# Changing a nanobody against a diatom ACB domain, residue by residue

The surface this nanobody covers is made of parts of three helices and a short loop, where acidic side chains and a lysine lie among alanines, leucines and a phenylalanine. It belongs to an ACB domain-containing protein from the diatom family Bacillariaceae.

The target sequence: MSDLKAKFEEAAEKARVVQGVSNDDKLKLYGLFKQATQGPIGDRARPSLFSPTERAKFDAWAAFDDIDKQTAMTEYVALVATL

The starting nanobody, a VHH of 126 residues: QVQLVESGGGLVQAGDSLRLSCAASGRTFLIQAMAWFRQAPGKEREFVAAISRNGRSTYYADSVRGRFTISKDNAKNTVNLRMNSLKSEDTAIYYCAALDSFAYNREELINAKYYWGQGTQVTVSS

This is the structural model for those sequences.
Amino acid sequence: MSDLKAKFEEAAEKARVVQGVSNDDKLKLYGLFKQATQGPIGDRARPSLFSPTERAKFDAWAAFDDIDKQTAMTEYVALVATL
Amino acid sequence: QVQLVESGGGLVQAGDSLRLSCAASGRTFLIQAMAWFRQAPGKEREFVAAISRNGRSTYYADSVRGRFTISKDNAKNTVNLRMNSLKSEDTAIYYCAALDSFAYNREELINAKYYWGQGTQVTVSS
């Protein structure tokens, strides 16, 4: 359990309460959180066109499939620090 | 902020190839797509090509499809534009651009707000 994981968990708690976050930043936080905790989205099916919020979340997670979990944690912490 | 530095421009003859590069620095974790635009004298800046952050999606203007290839090196935050079969009408200042919001199709990429590089001149003599 690294110092990075502790910083990530602290950032996640802070992100739950921060206000005034743009929709793009919310999606970036979601995507990085999923990549950091579950890894790449893989071959999961993209949600229906009739579920636009779920499609946006899916696409945000998929956008970060080029980085490993530790890098996703680092980017998550960095993004929260700008909010 | 994100800073972009283009390189690789120059003077070439029609039919030649040229490779442009763009290095991104600063808060590069914000970048969701990178693009190339160009502006010829007396014309408006026009979209050339774009590539998604993860490199899985590429987009091209119809005028360059089949001749230009956009690619990126994820490890170096560098995007490249390989331009083959250059024509005199390709003469322009080429701008690297970075987008920090999500876009999922060519129309969104054309109309997005970007961070811009300084530009690099490409001149194609006939």
């Amino acid at each position: 359990m690294s110092d990075l994981k502790a910083k990530f968990e602290e950032a996640a708690e802070k992100a739950r309460v921060v206000q005034g976050v743009s929709n793009d930043d919310k999606l970036k936080l979601y995507g990085l959180f999923k990549q950091a905790t579950q890894g790449p989205i893989g071959d999961r099916a993209r949600p229906s066109l009739f579920s636009p919020t779920e499609r946006a979340k899916f696409d945000a997670w998929a956008a970060f499939d080029d980085i490993d979990k530790q890098t996703a944690m680092t980017e998550y912490v960095a993004l929260v620090a700008t909010l | 902020q994100v800073q972009l530095v283009e390189s690789g421009g120059g003077l070439v003859q029609a039919g030649d190839s040229l490779r442009l590069s763009c290095a991104a620095s600063g808060r590069t974790f914000l970048i969701q797509a990178m693009a190339w635009f160009r502006q010829a004298p007396g014309k408006e800046r026009e979209f050339v090509a774009a590539i998604s952050r993860n490199g899985r999606s590429t987009y091209y203007a119809d005028s360059v499809r089949g001749r230009f290839t956009i690619s990126k090196d994820n490890a170096k935050n560098t995007v490249n534009l390989r331009m083959n079969s250059l024509k005199s009408e390709d003469t322009a200042i080429y701008y690297c651009a970075a987008l920090d919001s999500f876009a999922y199709n060519r129309e969104e990429l054309i109309n997005a707000k970007y961070y811009w590089g300084q530009g690099t001149q490409v001149t194609v003599s006939s």

Every structure here is a prediction, and each outcome is computed from the modelled interface rather than measured. Residues are numbered sequentially along each chain, not by an antibody scheme. Each variant makes one change to the parent, the best design up to that point, and is compared with it.

## N54R

The binder's N54, in CDR2, hydrogen bonds to the target's D65 and the backbone of A62, and rests against D66. What does an arginine do beside these aspartates?

N54R comes out behind in the prediction, and the starting design remains the parent. The variant has no reliably modelled pose, so its contacts are unknown. The charge looks suitable, but a long arginine may be unable to reproduce the close hydrogen bonds of a short amide.

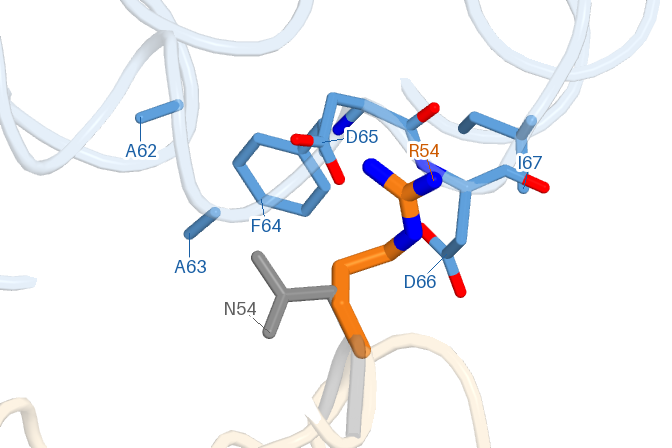
N54R laid onto the parent's pose near target residues A62 to I67, with the old side chain in gray, the new one in orange and the target's residues in blue. In every panel, a dashed line is a polar contact in that particular model; the text counts only contacts that most of the models share.

## S57K

Further along CDR2, the binder's S57 has no consistent contact with the target. Does a lysine here make a difference?

Predicted affinity is higher, and S57K is carried forward. K57 makes no lasting contact either, so the contacts do not explain the gain. One possibility is a longer-range attraction between the added positive charge and the target's acidic loop.

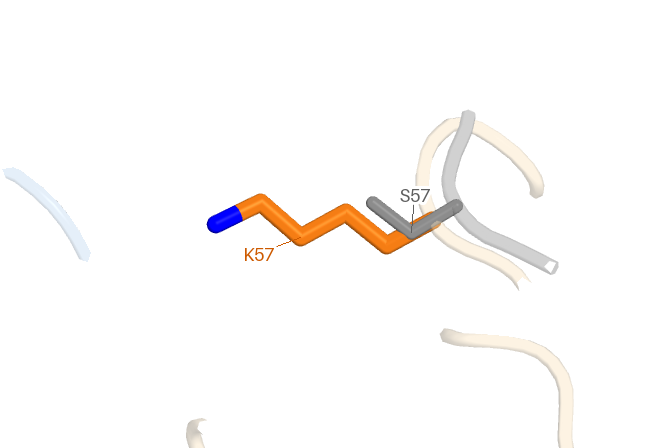
S57K, with no target residue close enough to be drawn.

## R27K

In CDR1, the binder's R27 only grazes the target's T82. What comes of exchanging one positive side chain for another?

The result is a predicted gain, so R27K joins S57K in the parent. K27 touches T82 just as lightly, but the binder's nearby F29 now packs against that threonine. The smaller lysine may let the loop settle a little closer to the helix.

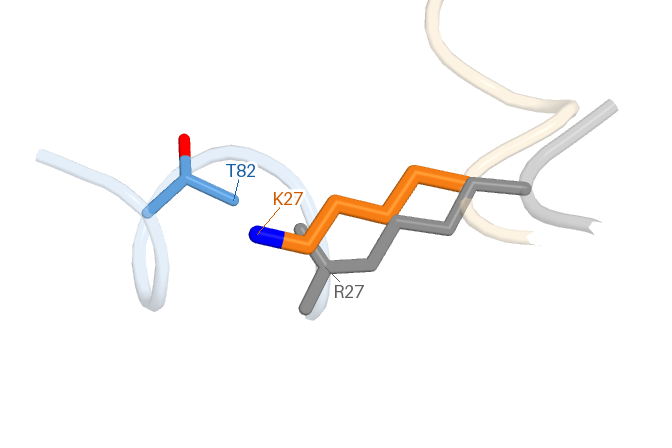
R27K beside the target's T82.

## L30F

The binder's L30, also in CDR1, brushes the target's K28 and L79. How does a larger, aromatic side chain fare in this spot?

L30F is predicted to be deleterious and is dropped. F30 itself packs well, against the target's K28, L32, F64 and L79. Its neighbour F29, however, leaves A78, L79 and T82 for the target's L32, F64 and I67. The new ring seems to push F29 out of a better seat, a reminder to judge a change by its effect on the whole loop.

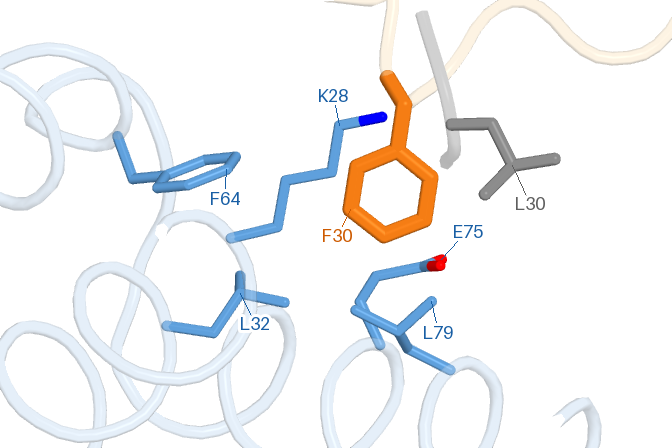
L30F among the target's K28, L32, F64, E75 and L79.

## D100W

In CDR3, the binder's D100 hydrogen bonds through its backbone to the target's K28. What happens with tryptophan in its place?

Predicted affinity is lower, and D100 stays. The backbone bond survives, as it needs no particular side chain, but the indole finds no new packing and the binder's F29 loses touch with T82. Giving up a negative charge near a lysine may also contribute.

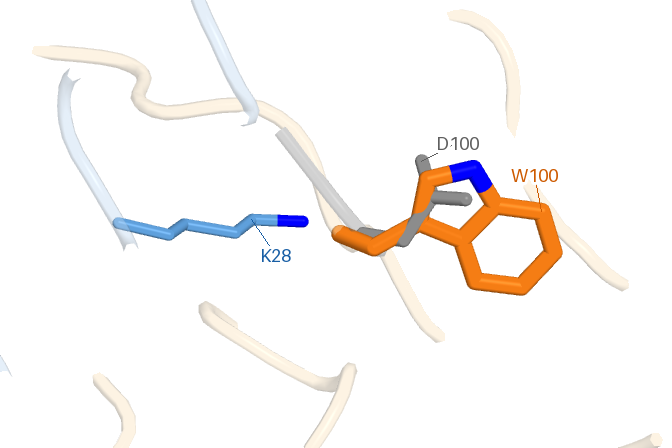
D100W next to the target's K28.

## F29W

The binder's F29 lies along a target helix, against E75, A78, L79 and T82. How does this patch respond to a bigger ring system?

F29W comes out far behind in the prediction, so the parent keeps its phenylalanine. W29 holds on to E75 and A78 but no longer packs against L79 or T82. The indole probably cannot lie as snugly on this helix, and so covers less of it despite being larger.

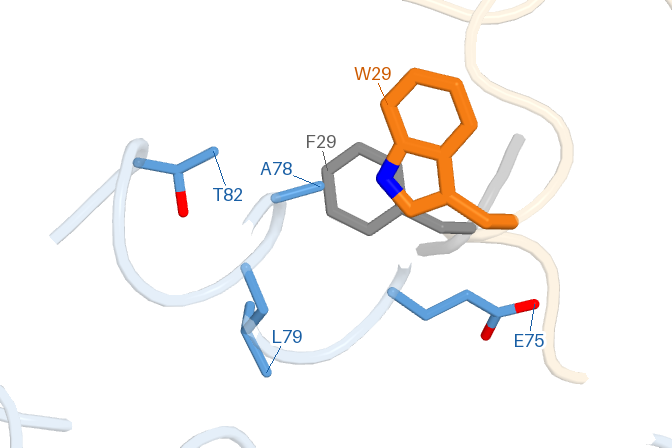
F29W with the target's E75, A78, L79 and T82.

## Q32N

The binder's Q32, in CDR1, leans on the target's K28. What is the effect of keeping the amide and shortening the chain by one carbon?

It is a predicted loss, and Q32N is not kept. N32 only skims K28 and F64, and a new hydrogen bond from the backbone of the binder's L30 to K28 does not make up the difference. A shorter polar side chain likely offers too little nonpolar surface to the lysine's hydrocarbon stem.

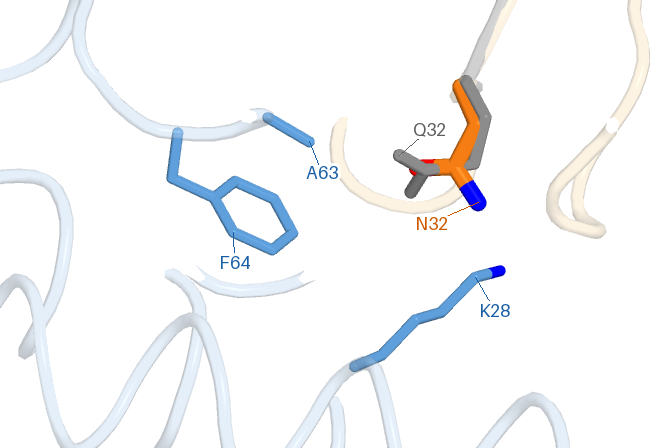
Q32N near the target's K28, A63 and F64.

## R53Y

In this parent, R53 of the binder's CDR2 packs against the target's F64 and forms a salt bridge with E75. How does tyrosine compare?

Predicted affinity is much lower, and R53 is retained. No dependable pose emerges for the variant. Tyrosine could in principle lie against F64, but it has no positive charge to pair with E75, which is a plausible source of the loss.

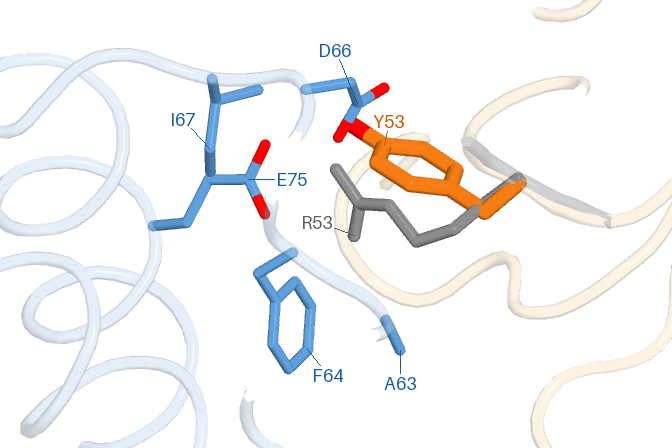
R53Y laid onto the parent's pose, with the target's A63, F64, D66, I67 and E75.

## Q32L

The binder's Q32 still rests on the target's K28. What if the glutamine becomes a leucine?

Q32L comes out far ahead in the prediction and enters the parent alongside R27K and S57K. The binder's new L32 packs against both K28 and F64, and its F102 gains packing with the target's D24. A lysine stem and a phenyl ring together make a greasy surface, which probably suits leucine better than either amide. Asparagine is about the same size, so the difference points to nonpolar character.

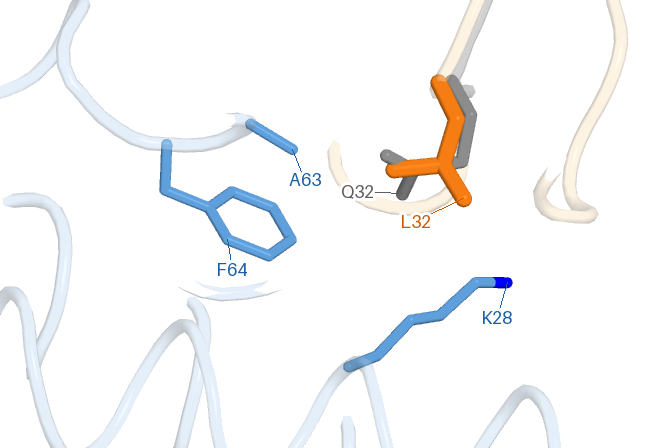
Q32L near the target's K28, A63 and F64.

## F102Y

The binder's F102, in CDR3, packs against the target's D24, L27, K28 and A60, while its backbone hydrogen bonds to D24. What does adding a hydroxyl to the ring do?

The change is predicted to be strongly deleterious, and the parent is unchanged. Y102 makes the same contacts, and the only visible cost is that the binder's R56 stops packing against D65. That hardly accounts for so large a drop. The hydroxyl may be crowded, or buried without a partner, where the two helices meet.

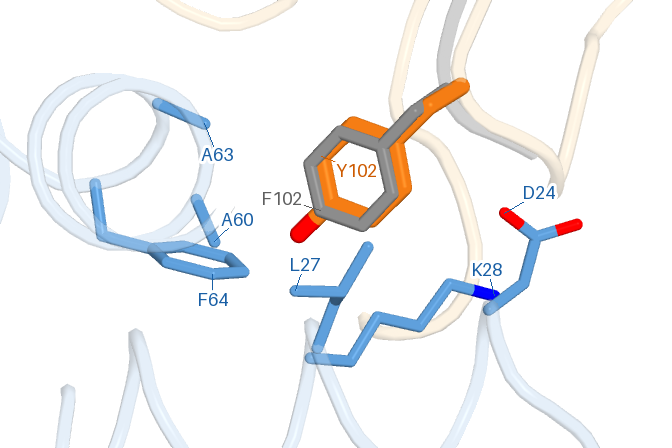
F102Y among the target's D24, L27, K28, A60, A63 and F64.

## N54F

The binder's N54 hydrogen bonds to the target's D65 and the backbone of A62, and packs against D65 and D66. With the target's F64 and I67 nearby, how does a phenylalanine fare?

The prediction shows a large loss, so N54 stays. F54 does reach F64, I67 and E75, but the whole pose shifts. The binder's R53 loses its packing on F64 and its salt bridge to D66, and F29 leaves E75.

New contacts form from the binder's R56 to D66, from K57 to D65 as a salt bridge, and from F102 to D59. They appear to be a poor trade for the hydrogen bonds of asparagine and the arrangement those bonds supported.

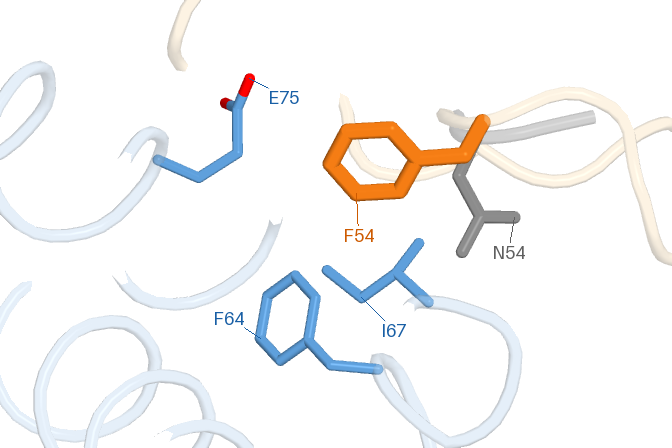
N54F with the target's F64, I67 and E75, the parent laid onto the variant's pose.

## L32A

The binder's L32 sits against the target's K28 and F64. What happens when it is trimmed to alanine, which is also nonpolar?

Predicted affinity falls sharply, and leucine is kept. A32 has no stable contact with the target, and the binder's F102 loses its packing against D24. Taken with the glutamine and asparagine results, this suggests that the position needs both nonpolar character and enough reach to span the gap.

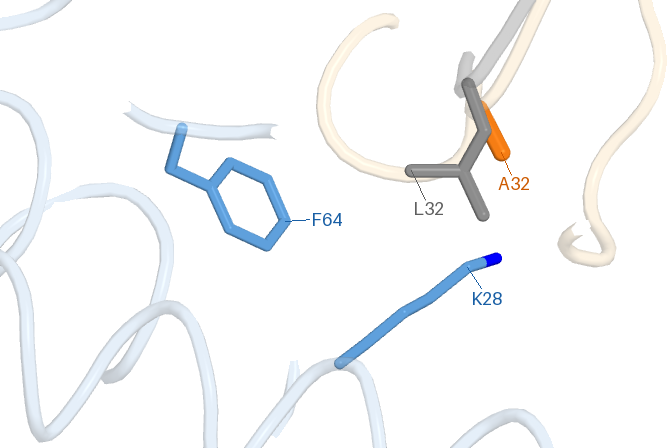
L32A facing the target's K28 and F64.

## F102M

The binder's F102 rests on the target's D24, L27, K28 and A60. How does a flexible, hydrophobic methionine compare with the ring?

F102M lands far behind the parent in the prediction and is discarded. M102 touches the same residues and keeps the backbone bond to D24, while the binder's F29 loses T82 and R56 loses its packing on D65. These small differences explain little. A flat, rigid ring may simply fill the site better than a flexible chain that reaches the same neighbours.

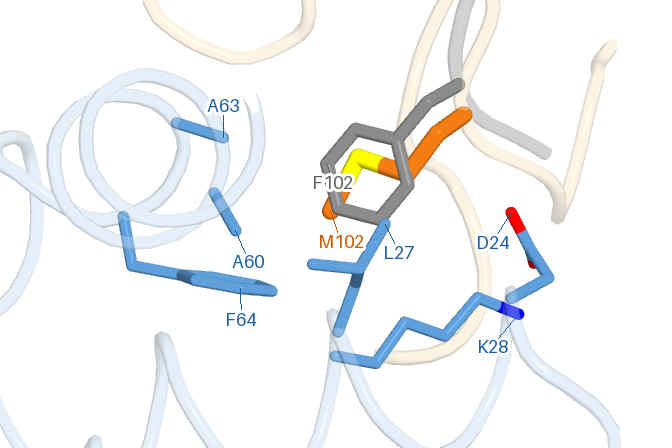
F102M among the target's D24, L27, K28, A60, A63 and F64.

## R53Q

In the current parent, the binder's R53 lies on the target's F64 and forms salt bridges with D66 and E75. What does a polar but neutral glutamine do here?

This is a large predicted loss, and arginine remains. Q53 makes only a glancing contact with D66, with neither the salt bridges nor the packing on F64. Glutamine presumably lacks both the charge and the length to tie the target's loop to the adjacent helix.

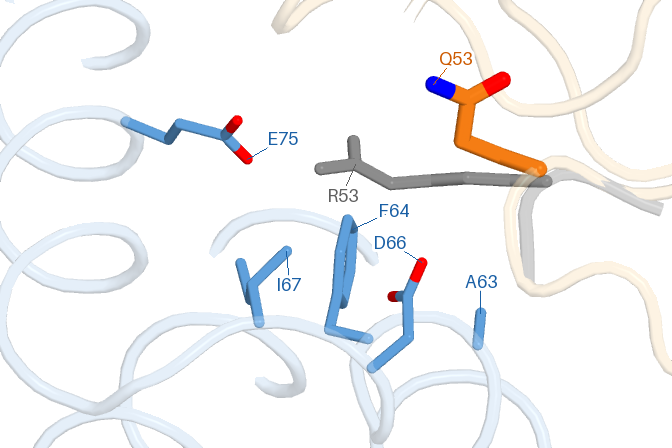
R53Q with the target's A63, F64, D66, I67 and E75.

## N54S

The binder's N54 is hydrogen bonded to the target's A62 backbone and D65. How does serine, a smaller side chain that can also hydrogen bond, perform?

Predicted affinity is far lower, so the change is left out. S54 sits loosely near A62, A63 and D65 without those bonds. Packing is also lost between the binder's F29 and T82, and between R56 and D65. With arginine and phenylalanine behind as well, the site seems to call for the particular length and geometry of asparagine's amide.

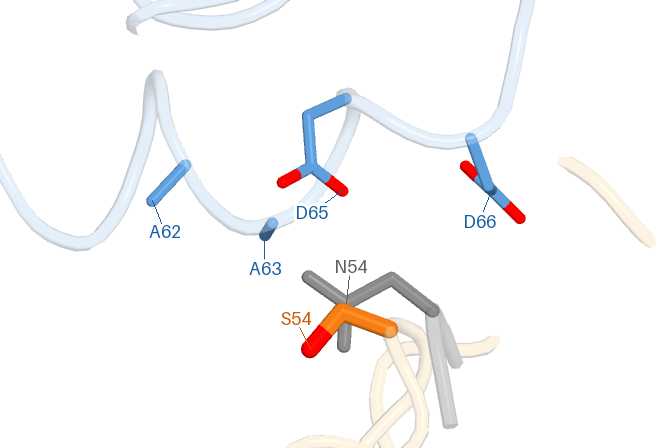
N54S beside the target's A62, A63, D65 and D66.

## F102S

The ring of the binder's F102 covers the target's L27, K28 and A60 and meets D24. What follows from replacing it with a small polar serine?

F102S is predicted to be highly deleterious and is not carried forward. The variant cannot be placed on the target with confidence. Serine would leave most of the ring's space empty, and together with tyrosine and methionine it suggests a site closely matched to phenylalanine.

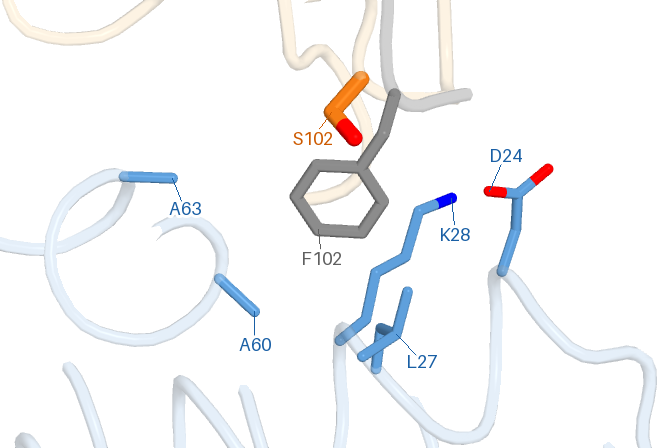
F102S laid onto the parent's pose, with the target's D24, L27, K28, A60 and A63.

## R53F

The binder's R53 combines packing on the target's F64 with salt bridges to D66 and E75. How does a purely hydrophobic ring fare in that position?

It comes out well behind in the prediction, by a large margin, and the parent keeps R53. As with tyrosine, the modelled pose is too uncertain to read. Every replacement tried here removes the positive charge, so pairing with the acidic residues is the likeliest thing missing.

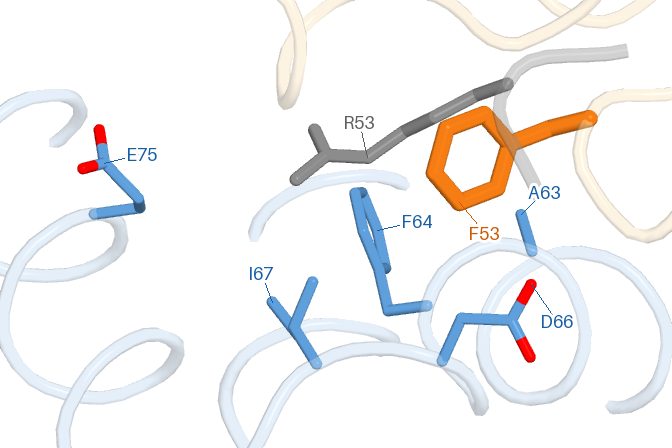
R53F with the target's A63, F64, D66, I67 and E75.

## Y104W

The binder's Y104, in CDR3, packs against the target's D59. What does the larger tryptophan change?

Y104W gives a predicted loss, and tyrosine stays. W104 still packs on D59 and gains no other partner, while the binder's F29 loses T82 and F102 loses its packing against D24. The extra bulk may nudge the binder slightly out of position.

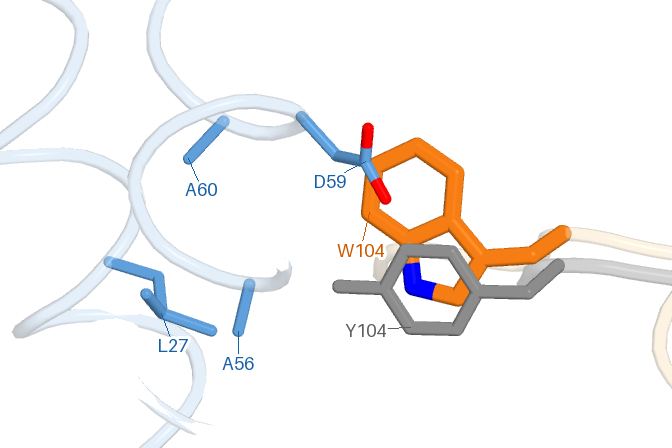
Y104W near the target's L27, A56, D59 and A60.

## The resulting design

The best design overall is R27K+Q32L+S57K. It comes out far ahead of the start in the prediction and has a confidently modelled interface, with Q32L providing the only large step up.

Its sequence: QVQLVESGGGLVQAGDSLRLSCAASGKTFLILAMAWFRQAPGKEREFVAAISRNGRKTYYADSVRGRFTISKDNAKNTVNLRMNSLKSEDTAIYYCAALDSFAYNREELINAKYYWGQGTQVTVSS

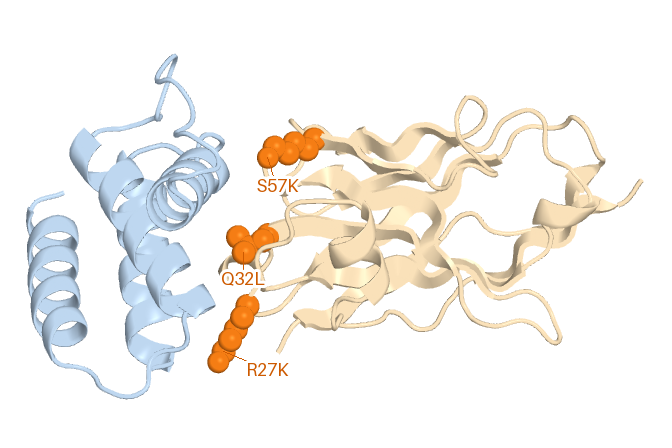
The final complex, with the target in pale blue, the binder in pale orange and the side chains that differ from the start as orange spheres.

## What this target wants from a binder

The predictions favor well-fitted hydrophobic side chains over the helices. The binder's F29 lies on the target's E75, A78, L79 and T82, and F102 covers D24, L27, K28 and A60. Binder position 32 does best with leucine, which is nonpolar and long enough to reach both K28 and F64.

Around the acidic loop, they favor specific polar partners: arginine at binder position 53 for the target's D66 and E75, and asparagine at 54 for D65 and the A62 backbone. The binder's R56, never varied, adds a salt bridge to D65. D100 and Y104 are each preferred to tryptophan, and lysines at 27 and 57 bring predicted gains with little or no direct contact.

The changes to avoid, on these predictions, are extra aromatic bulk at binder positions 29, 30, 100 and 104, a shorter polar or very small side chain at 32, and loss of the charge at 53. N54 and F102 are best left alone, since even close relatives such as serine and tyrosine, respectively, bring large predicted losses.